Mutating a nanobody against thioredoxin 1

The target is thioredoxin 1 from Pseudomonadota.

Target sequence: MAEIISLGTDNFSRVVNHGLDEAVIYFFASWCRPCRTMRPVFDELVLRGLPSGVSFGIVDIGQAPTIAQTYGIRSVPSVGIFRQGKLLAVVPGEVSIDEVLSRVQRALGPQFL

Starting nanobody, numbered sequentially along the chain: QVKLQESGGGLVQPGGSLRLSCASSVPVSSLTATGWYRQAPGKQRELVAGITDEDDTEYADSVKGRFTISRDDAKNTVFLQMNSLTTEDTAVYYCNAWLLRGGKNVFYWGQGTQVTVSS

Computed backbone of the complex, before any changes:
């Protein structure tokens, strides 16, 4: 079963920077209506999965704004694509699963599709 | 393009009160959410209190019962009433706001106001 890691101020650096090779992370706020619309798209991506070594996480930036500041994330919803603690790309707004997959391929390389 | 200006910070003794104000360049009724965050030296910025455009409120556990967030649409201002202050409340307090544009919520920060609780 696909697992989504809940990330916040206390564990983001330990998990993303030091624990994972590649990650696709969903940034949201609990009161954000477009985030509710985009969440099923992210969940479908998780259900489909990606090649071995890519993990999935979520961050509530209303609760953890420092994470958004650190990586220059200025809006929600956003999908961030990380490799070894570096943010390679941000997919802002409501987008299709095909758009997210395309952006993952562009950022991580074709072997991750 | 939301400009936020905090005021009302200062020096206060333990047990005292302060009221912070956040003036907005756009109607506060048009903001999806507004709130107060604080950052003590050497610490990360943390949520203190938030209020949505539907008047739903949220508070950090450390301030529940002592702090009250409110919104005054006529004054175009968000307030934080801080009572029973302790030295642990010493921090720079930042106003934050979110505006829905183009199918996403974009957030903005104020410049911050210093609150110092000291004997």
């Amino acid at each position: 079963m696909a697992e989504i890691i809940s990330l916040g101020t206390d564990n983001f650096s330990r998990v993303v920077n030091h624990g994972l090779d590649e990650a696709v992370i969903y940034f949201f706020a609990s009161w954000c209506r477009p985030c509710r619309t985009m969440r099923p798209v992210f969940d479908e991506l998780v259900l489909r999965g990606l090649p071995s070594g890519v993990s999935f996480g979520i961050v509530d930036i209303g609760q953890a704004p420092t994470i958004a500041q650190t990586y220059g994330i200025r809006s929600v919803p956003s999908v961030g694509i990380f490799r070894q603690g570096k943010l390679l790309a941000v997919v802002p707004g409501e987008v299709s699963i095909d758009e997210v997959l395309s952006r993952v391929q562009r950022a991580l390389g074709p072997q991750f599709l | 393009q939301v400009k936020l200006q905090e005021s009302g910070g200062g020096l206060v003794q333990p047990g005292g009160s302060l009221r912070l104000s956040c003036a907005s360049s756009v109607p506060v009724s048009s903001l999806t959410a507004t709130g107060w965050y604080r950052q003590a030296p050497g610490k990360q910025r943390e949520l203190v209190a938030g209020i949505t455009d539907e008047d739903d409120t949220e508070y950090a556990d450390s301030v529940k019962g002592r702090f009250t967030i409110s919104r005054d649409d006529a004054k175009n201002t968000v307030f934080l009433q801080m009572n029973s202050l302790t030295t642990e409340d010493t921090a720079v307090y930042y106003c934050n706001a979110w505006l829905l544009r183009g199918g996403k919520n974009v957030f903005y920060w104020g410049q911050g106001t210093q609150v110092t609780v000291s004997s």

Every structure and change in binding described here is a computational prediction, not an experimental observation.

Under T32V and A33L together, written T32→V/A33→L, predicted binding is far worse than for the starting design. Both of these binder residues lie in CDR1 and originally rest against target W31. The mutant cannot be placed reliably on the target, so there are no new contacts to explain the loss. The starting design remains the running best.

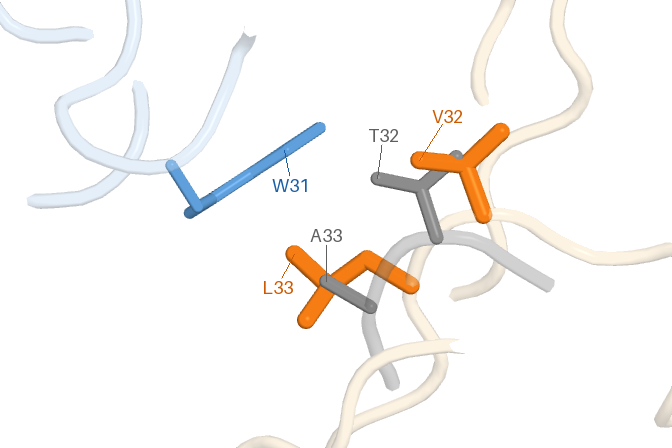
T32→V/A33→L beside target W31, with old side chains in gray, new ones in orange and the target's residues in blue. The close-ups each come from a single predicted structure, whose polar contacts are dashed; a bond that most other predictions lack is treated as absent in the text.

Introducing T32→V/K104→R is expected to lower binding. V32 still meets target W31. In CDR3, arginine keeps the lysine's contacts with target S75 and G93, adds a hydrogen bond to S75 and reaches target P92, but binder L100 leaves target P34. Local gains need not improve the whole interface, and the pair is dropped.

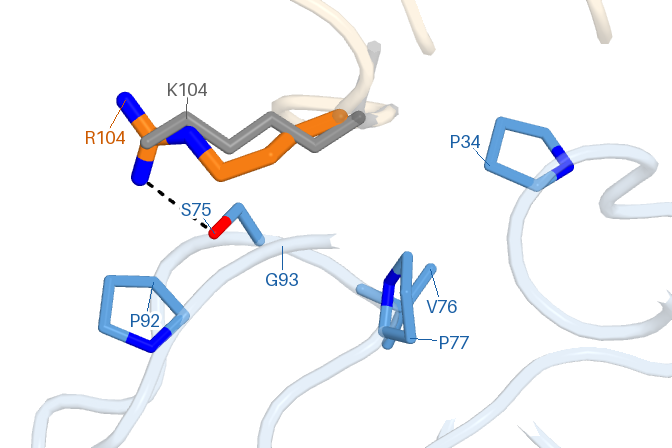
K104→R among target S75, P92 and G93.

For G103→Y/K104→E, computed binding goes down. The tyrosine lies against target G93, while the glutamate hydrogen-bonds to target S75 and gives up G93. The binder also shifts: T32 leaves target W31, and framework Y37 loses its hold on target G62 and P65. These losses may outweigh the new contacts.

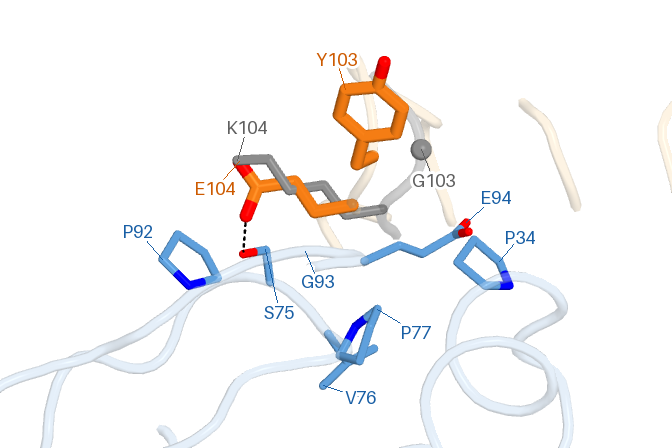
G103→Y/K104→E near target S75, G93 and E94.

Were the binder to take on V106→Q, the predicted result would be a loss of binding. Valine and glutamine alike only graze target R74 and S75 from this CDR3 position, and binder F107 even gains a contact with S75. The contacts do not explain the decline.

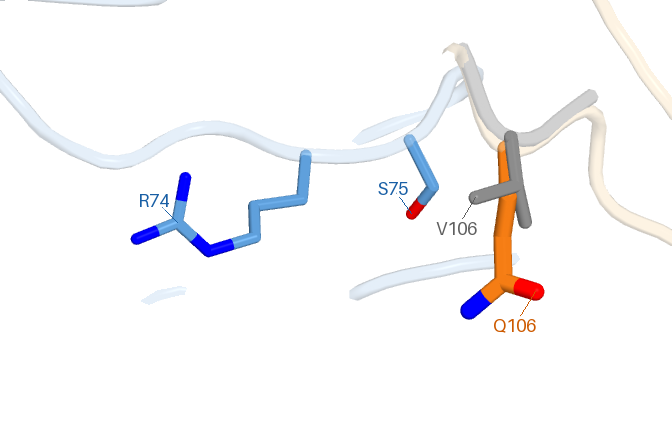
V106→Q beside target R74 and S75.

Against the target, the W98→I/V106→Q candidate is predicted to perform far worse than the running best. Binder W98, in CDR3, spreads its indole across target W31, I61 and V76, whereas the smaller isoleucine merely brushes target C32. Q106 stays peripheral, and the binder shifts, moving Y37 from target G62 and P65 to W31. Since V106→Q alone costs less, removing the tryptophan probably adds to the damage.

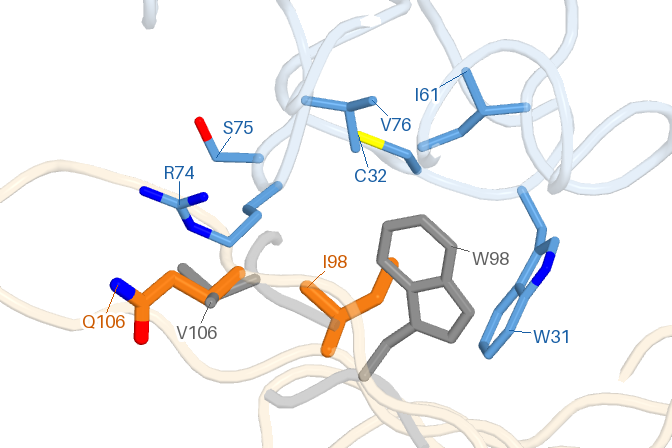
W98→I/V106→Q with target W31, C32, I61, R74, S75 and V76.

The model says A33→F strengthens the interface. Alanine offers target W31 only a methyl group, while phenylalanine offers an aromatic ring, plausibly a better partner for the broad indole. Binder W98 gains target A29 and binder F107 gains target S75, although binder T52 and N105 leave W31 and F107 loses its backbone hydrogen bond to target R74. This single mutation is carried forward in the new running best.

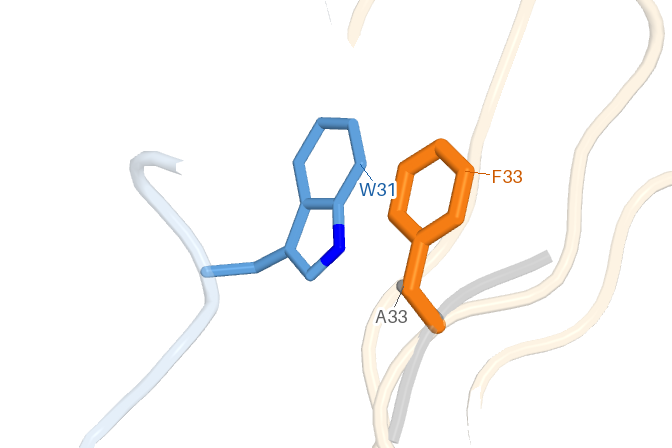
A33→F beside target W31.

Under T32→L/V106→P, modelled binding is worse. Leucine keeps the contact with target W31, and proline settles against target R74, which valine hardly reached. The binder changes position, however: W98 trades target A29 and V76 for R74, and L100 loses target P34. Proline's constrained backbone may reshape CDR3, though its effect cannot be separated from the leucine's.

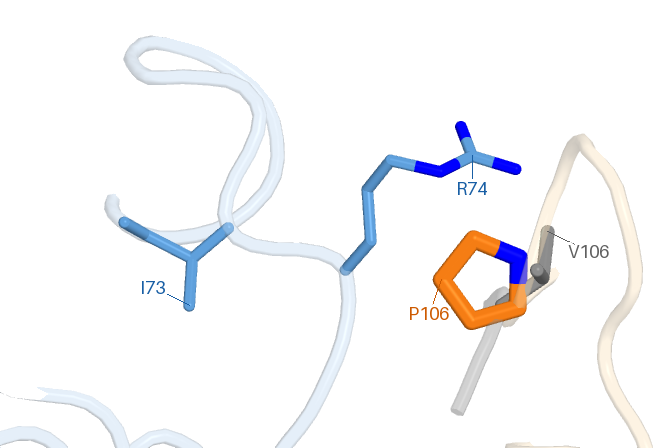
V106→P near target I73 and R74, with the old binder laid onto the new pose.

Introducing G103→R/K104→M is predicted to raise binding. Glycine, lacking a side chain, only skims the target, whereas arginine reaches target E94 and forms a salt bridge. Methionine keeps the lysine's contacts with target S75 and G93 and adds P92. A reasonable reading is that positive charge now faces an acid while a flexible nonpolar chain covers an uncharged patch. Both mutations join the running best and share the credit.

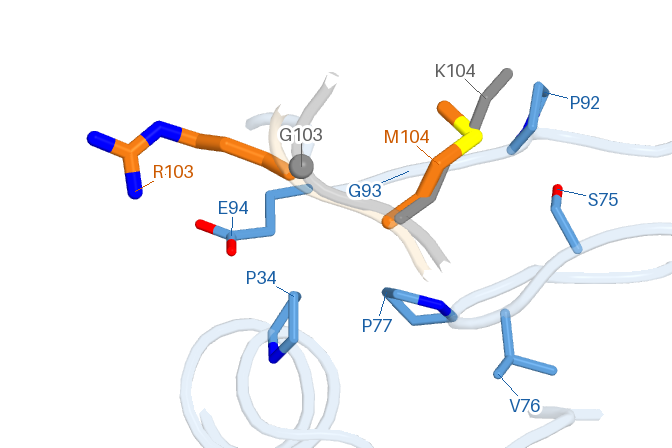
G103→R/K104→M among target S75, P92, G93 and E94.

For D53→Y/W98→F, predicted binding goes down sharply. In CDR2, binder D53 forms a salt bridge with target R33, which the neutral tyrosine cannot replace. F98 retains target W31 and I61 but, with its smaller ring, no longer reaches A29 or V76. Binder T32 also loses W31. Either mutation could account for much of the drop, and neither is kept.

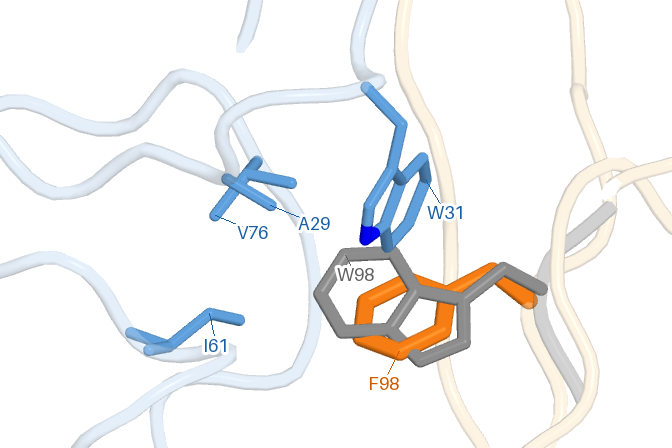
W98→F among target A29, W31, I61 and V76.

Were the binder to take on M104→D/F107→N, the expected result would be weaker binding. Aspartate hydrogen-bonds to target S75 but loses the methionine's contact with target P92. N107 restores the backbone hydrogen bond to target R74, yet gives up the ring's packing against target I61, R74 and S75. The added hydrogen bonds apparently do not repay the lost packing and the cost of taking polar groups out of water.

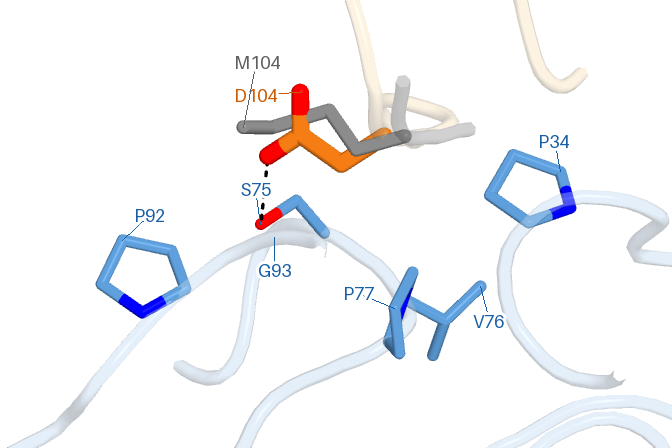
M104→D near target S75, P92 and G93.

Against the target, the N105→D/F107→I candidate performs better than the running best in the prediction. D105 keeps the asparagine's backbone hydrogen bond to target V76. Isoleucine gives up target I61 and S75 but still lies against target R74 and regains the backbone hydrogen bond to it, while binder W98 adds target G62. A smaller side chain may let the two backbones pair more closely, but the aspartate could also contribute. Both are carried forward.

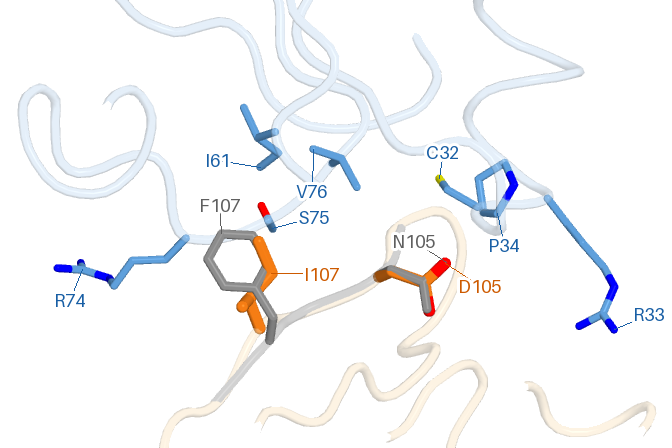
N105→D/F107→I with target R33, I61, R74, S75 and V76.

The model says L100→F leaves the strength of the interface about the same. Either side chain at this CDR3 position rests on target P34. Binder R103 gains a backbone hydrogen bond to target E94 and binder D105 touches target C32, without a clear benefit. Leucine seems sufficient to cover the proline, and it stays.

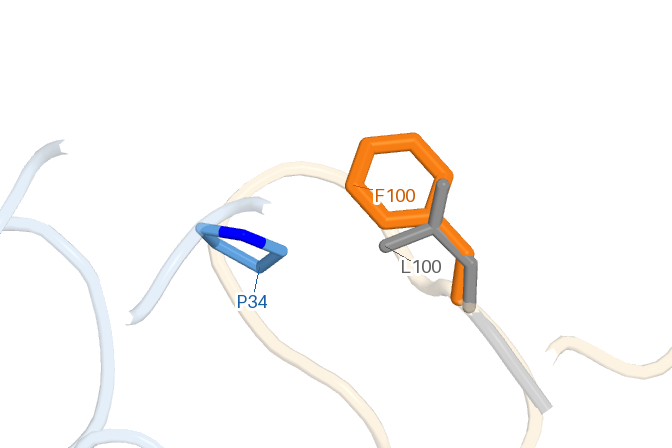
L100→F beside target P34.

Under V106→I/I107→G, predicted binding is essentially unaffected. Binder residue 106 remains at the fringe of target R74 and S75. Glycine loses the packing against R74 but preserves the backbone hydrogen bond, and binder W98 exchanges target A29 and G62 for R74 and S75. This suggests that a large side chain at 107 is dispensable, at least alongside I106. The running best is unchanged.

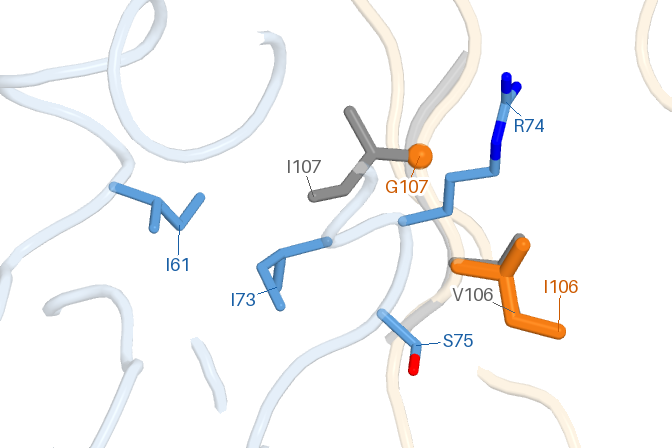
V106→I/I107→G near target I61, I73, R74 and S75.

Introducing F33→Y/I107→Y is expected to lower binding. Y33 still lies against target W31. Y107 contacts target I61, I73 and R74 and hydrogen-bonds to the backbone of I73, but the backbone pairing with R74 disappears. Elsewhere, binder T32, R45 and E58 lose contacts with target W31, P65 and Q63, respectively. Accommodating the added bulk may disturb the wider interface, though neither tyrosine is tested alone.

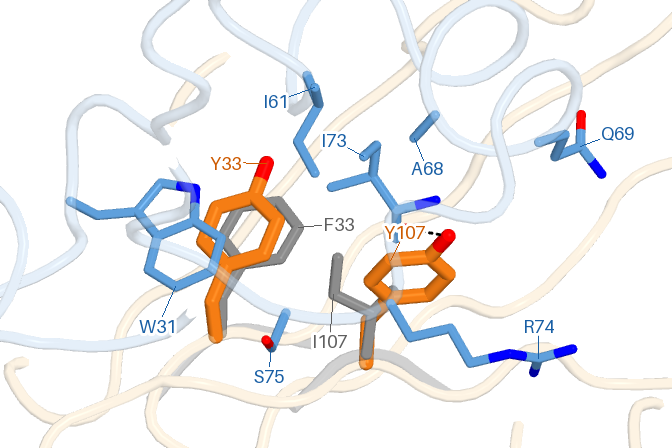
F33→Y/I107→Y with target W31, I61, I73 and R74.

For D105→R, computed binding goes down steeply. The aspartate's backbone pairs with target V76, while the arginine variant yields no trustworthy bound arrangement. Target R33 lies nearby, so charge repulsion or crowding by the long side chain is possible, but no modelled contacts are available to confirm either.

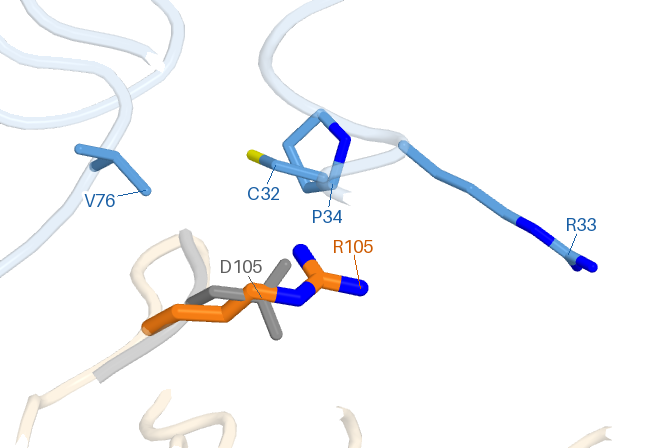
D105→R near target C32, R33, P34 and V76.

Were the binder to take on F33→I/I107→L, the predicted result would be a large loss of binding. L107 makes the same contacts with target R74 as isoleucine, and I33 still touches target W31. Binder Q44 loses its hydrogen bond to target T66, and binder W98 trades target A29 and G62 for S75. Losing the ring at 33 is a plausible cause, especially as the earlier candidate with leucine there also fares badly, but both cases involve a second mutation.

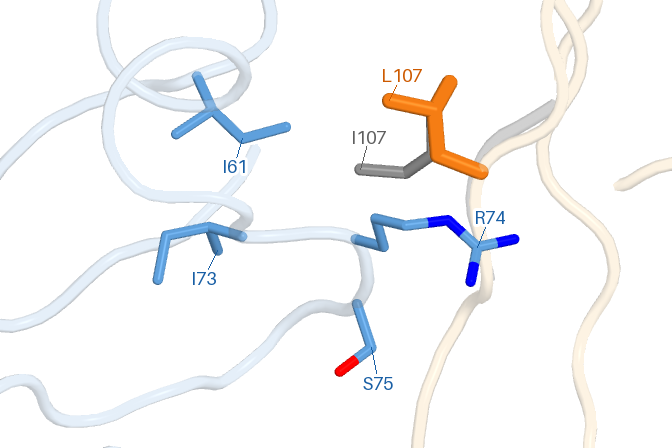
I107→L near target I61, I73, R74 and S75.

Against the target, the E58→N/L100→F candidate is predicted to perform on par with the running best. In CDR2, the shorter asparagine loses the glutamate's hydrogen bond to target Q63, while F100 again covers target P34. Since L100→F alone makes little difference, the bond to Q63 appears to contribute little. Neither mutation is kept.

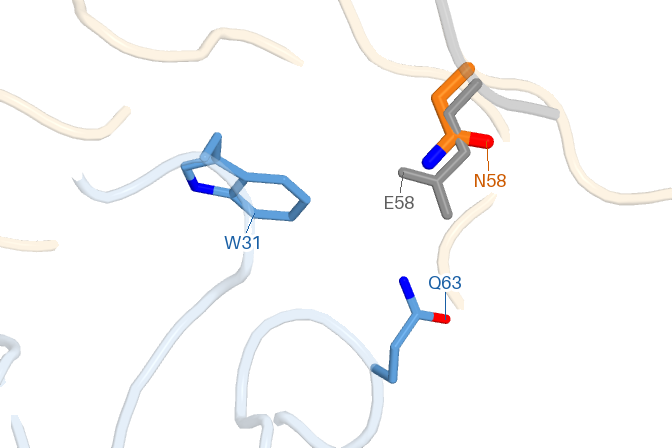
E58→N near target W31 and Q63.

The best design overall carries A33→F/G103→R/K104→M/N105→D/F107→I. It is predicted to bind far better than the starting nanobody, and its interface is modelled with confidence.

Final sequence: QVKLQESGGGLVQPGGSLRLSCASSVPVSSLTFTGWYRQAPGKQRELVAGITDEDDTEYADSVKGRFTISRDDAKNTVFLQMNSLTTEDTAVYYCNAWLLRGRMDVIYWGQGTQVTVSS

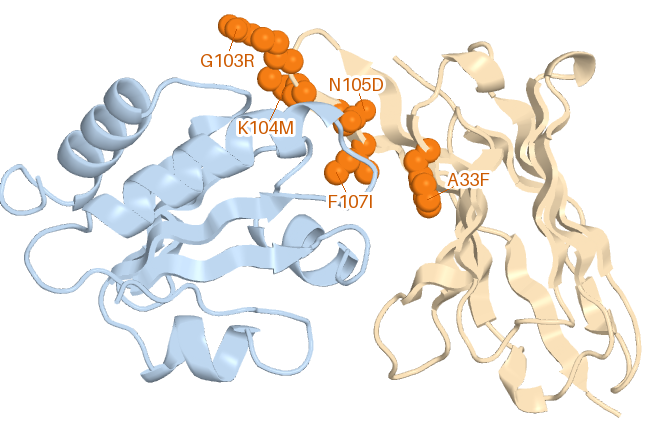
The whole final complex, with the target in pale blue, the binder in pale orange and the side chains that differ from the start as orange spheres.

The predictions favor a binder that sets aromatic side chains against target W31: phenylalanine at 33, and tryptophan at 98, which also spans target A29, I61, G62 and V76. They favor a CDR3 whose backbone pairs with target V76 and R74 through positions 105 and 107, with aspartate and isoleucine as a preferred combination, although the side chain at 107 appears less essential. Arginine at 103 facing target E94 does well together with methionine at 104 over target S75, P92 and G93.

Around this core, binder D53 and E54 form salt bridges with target R33, and framework residues Y37, Q44, R45 and W109 cover the region of target P65 and T66. Binder position 100 accepts leucine or phenylalanine, and 58 tolerates asparagine. The predictions argue most directly against arginine at 105 and glutamine at 106. With less certainty, because the mutations come in pairs, they also disfavor shrinking W98, placing branched aliphatic residues at 32 or 33, and putting an acid at 104.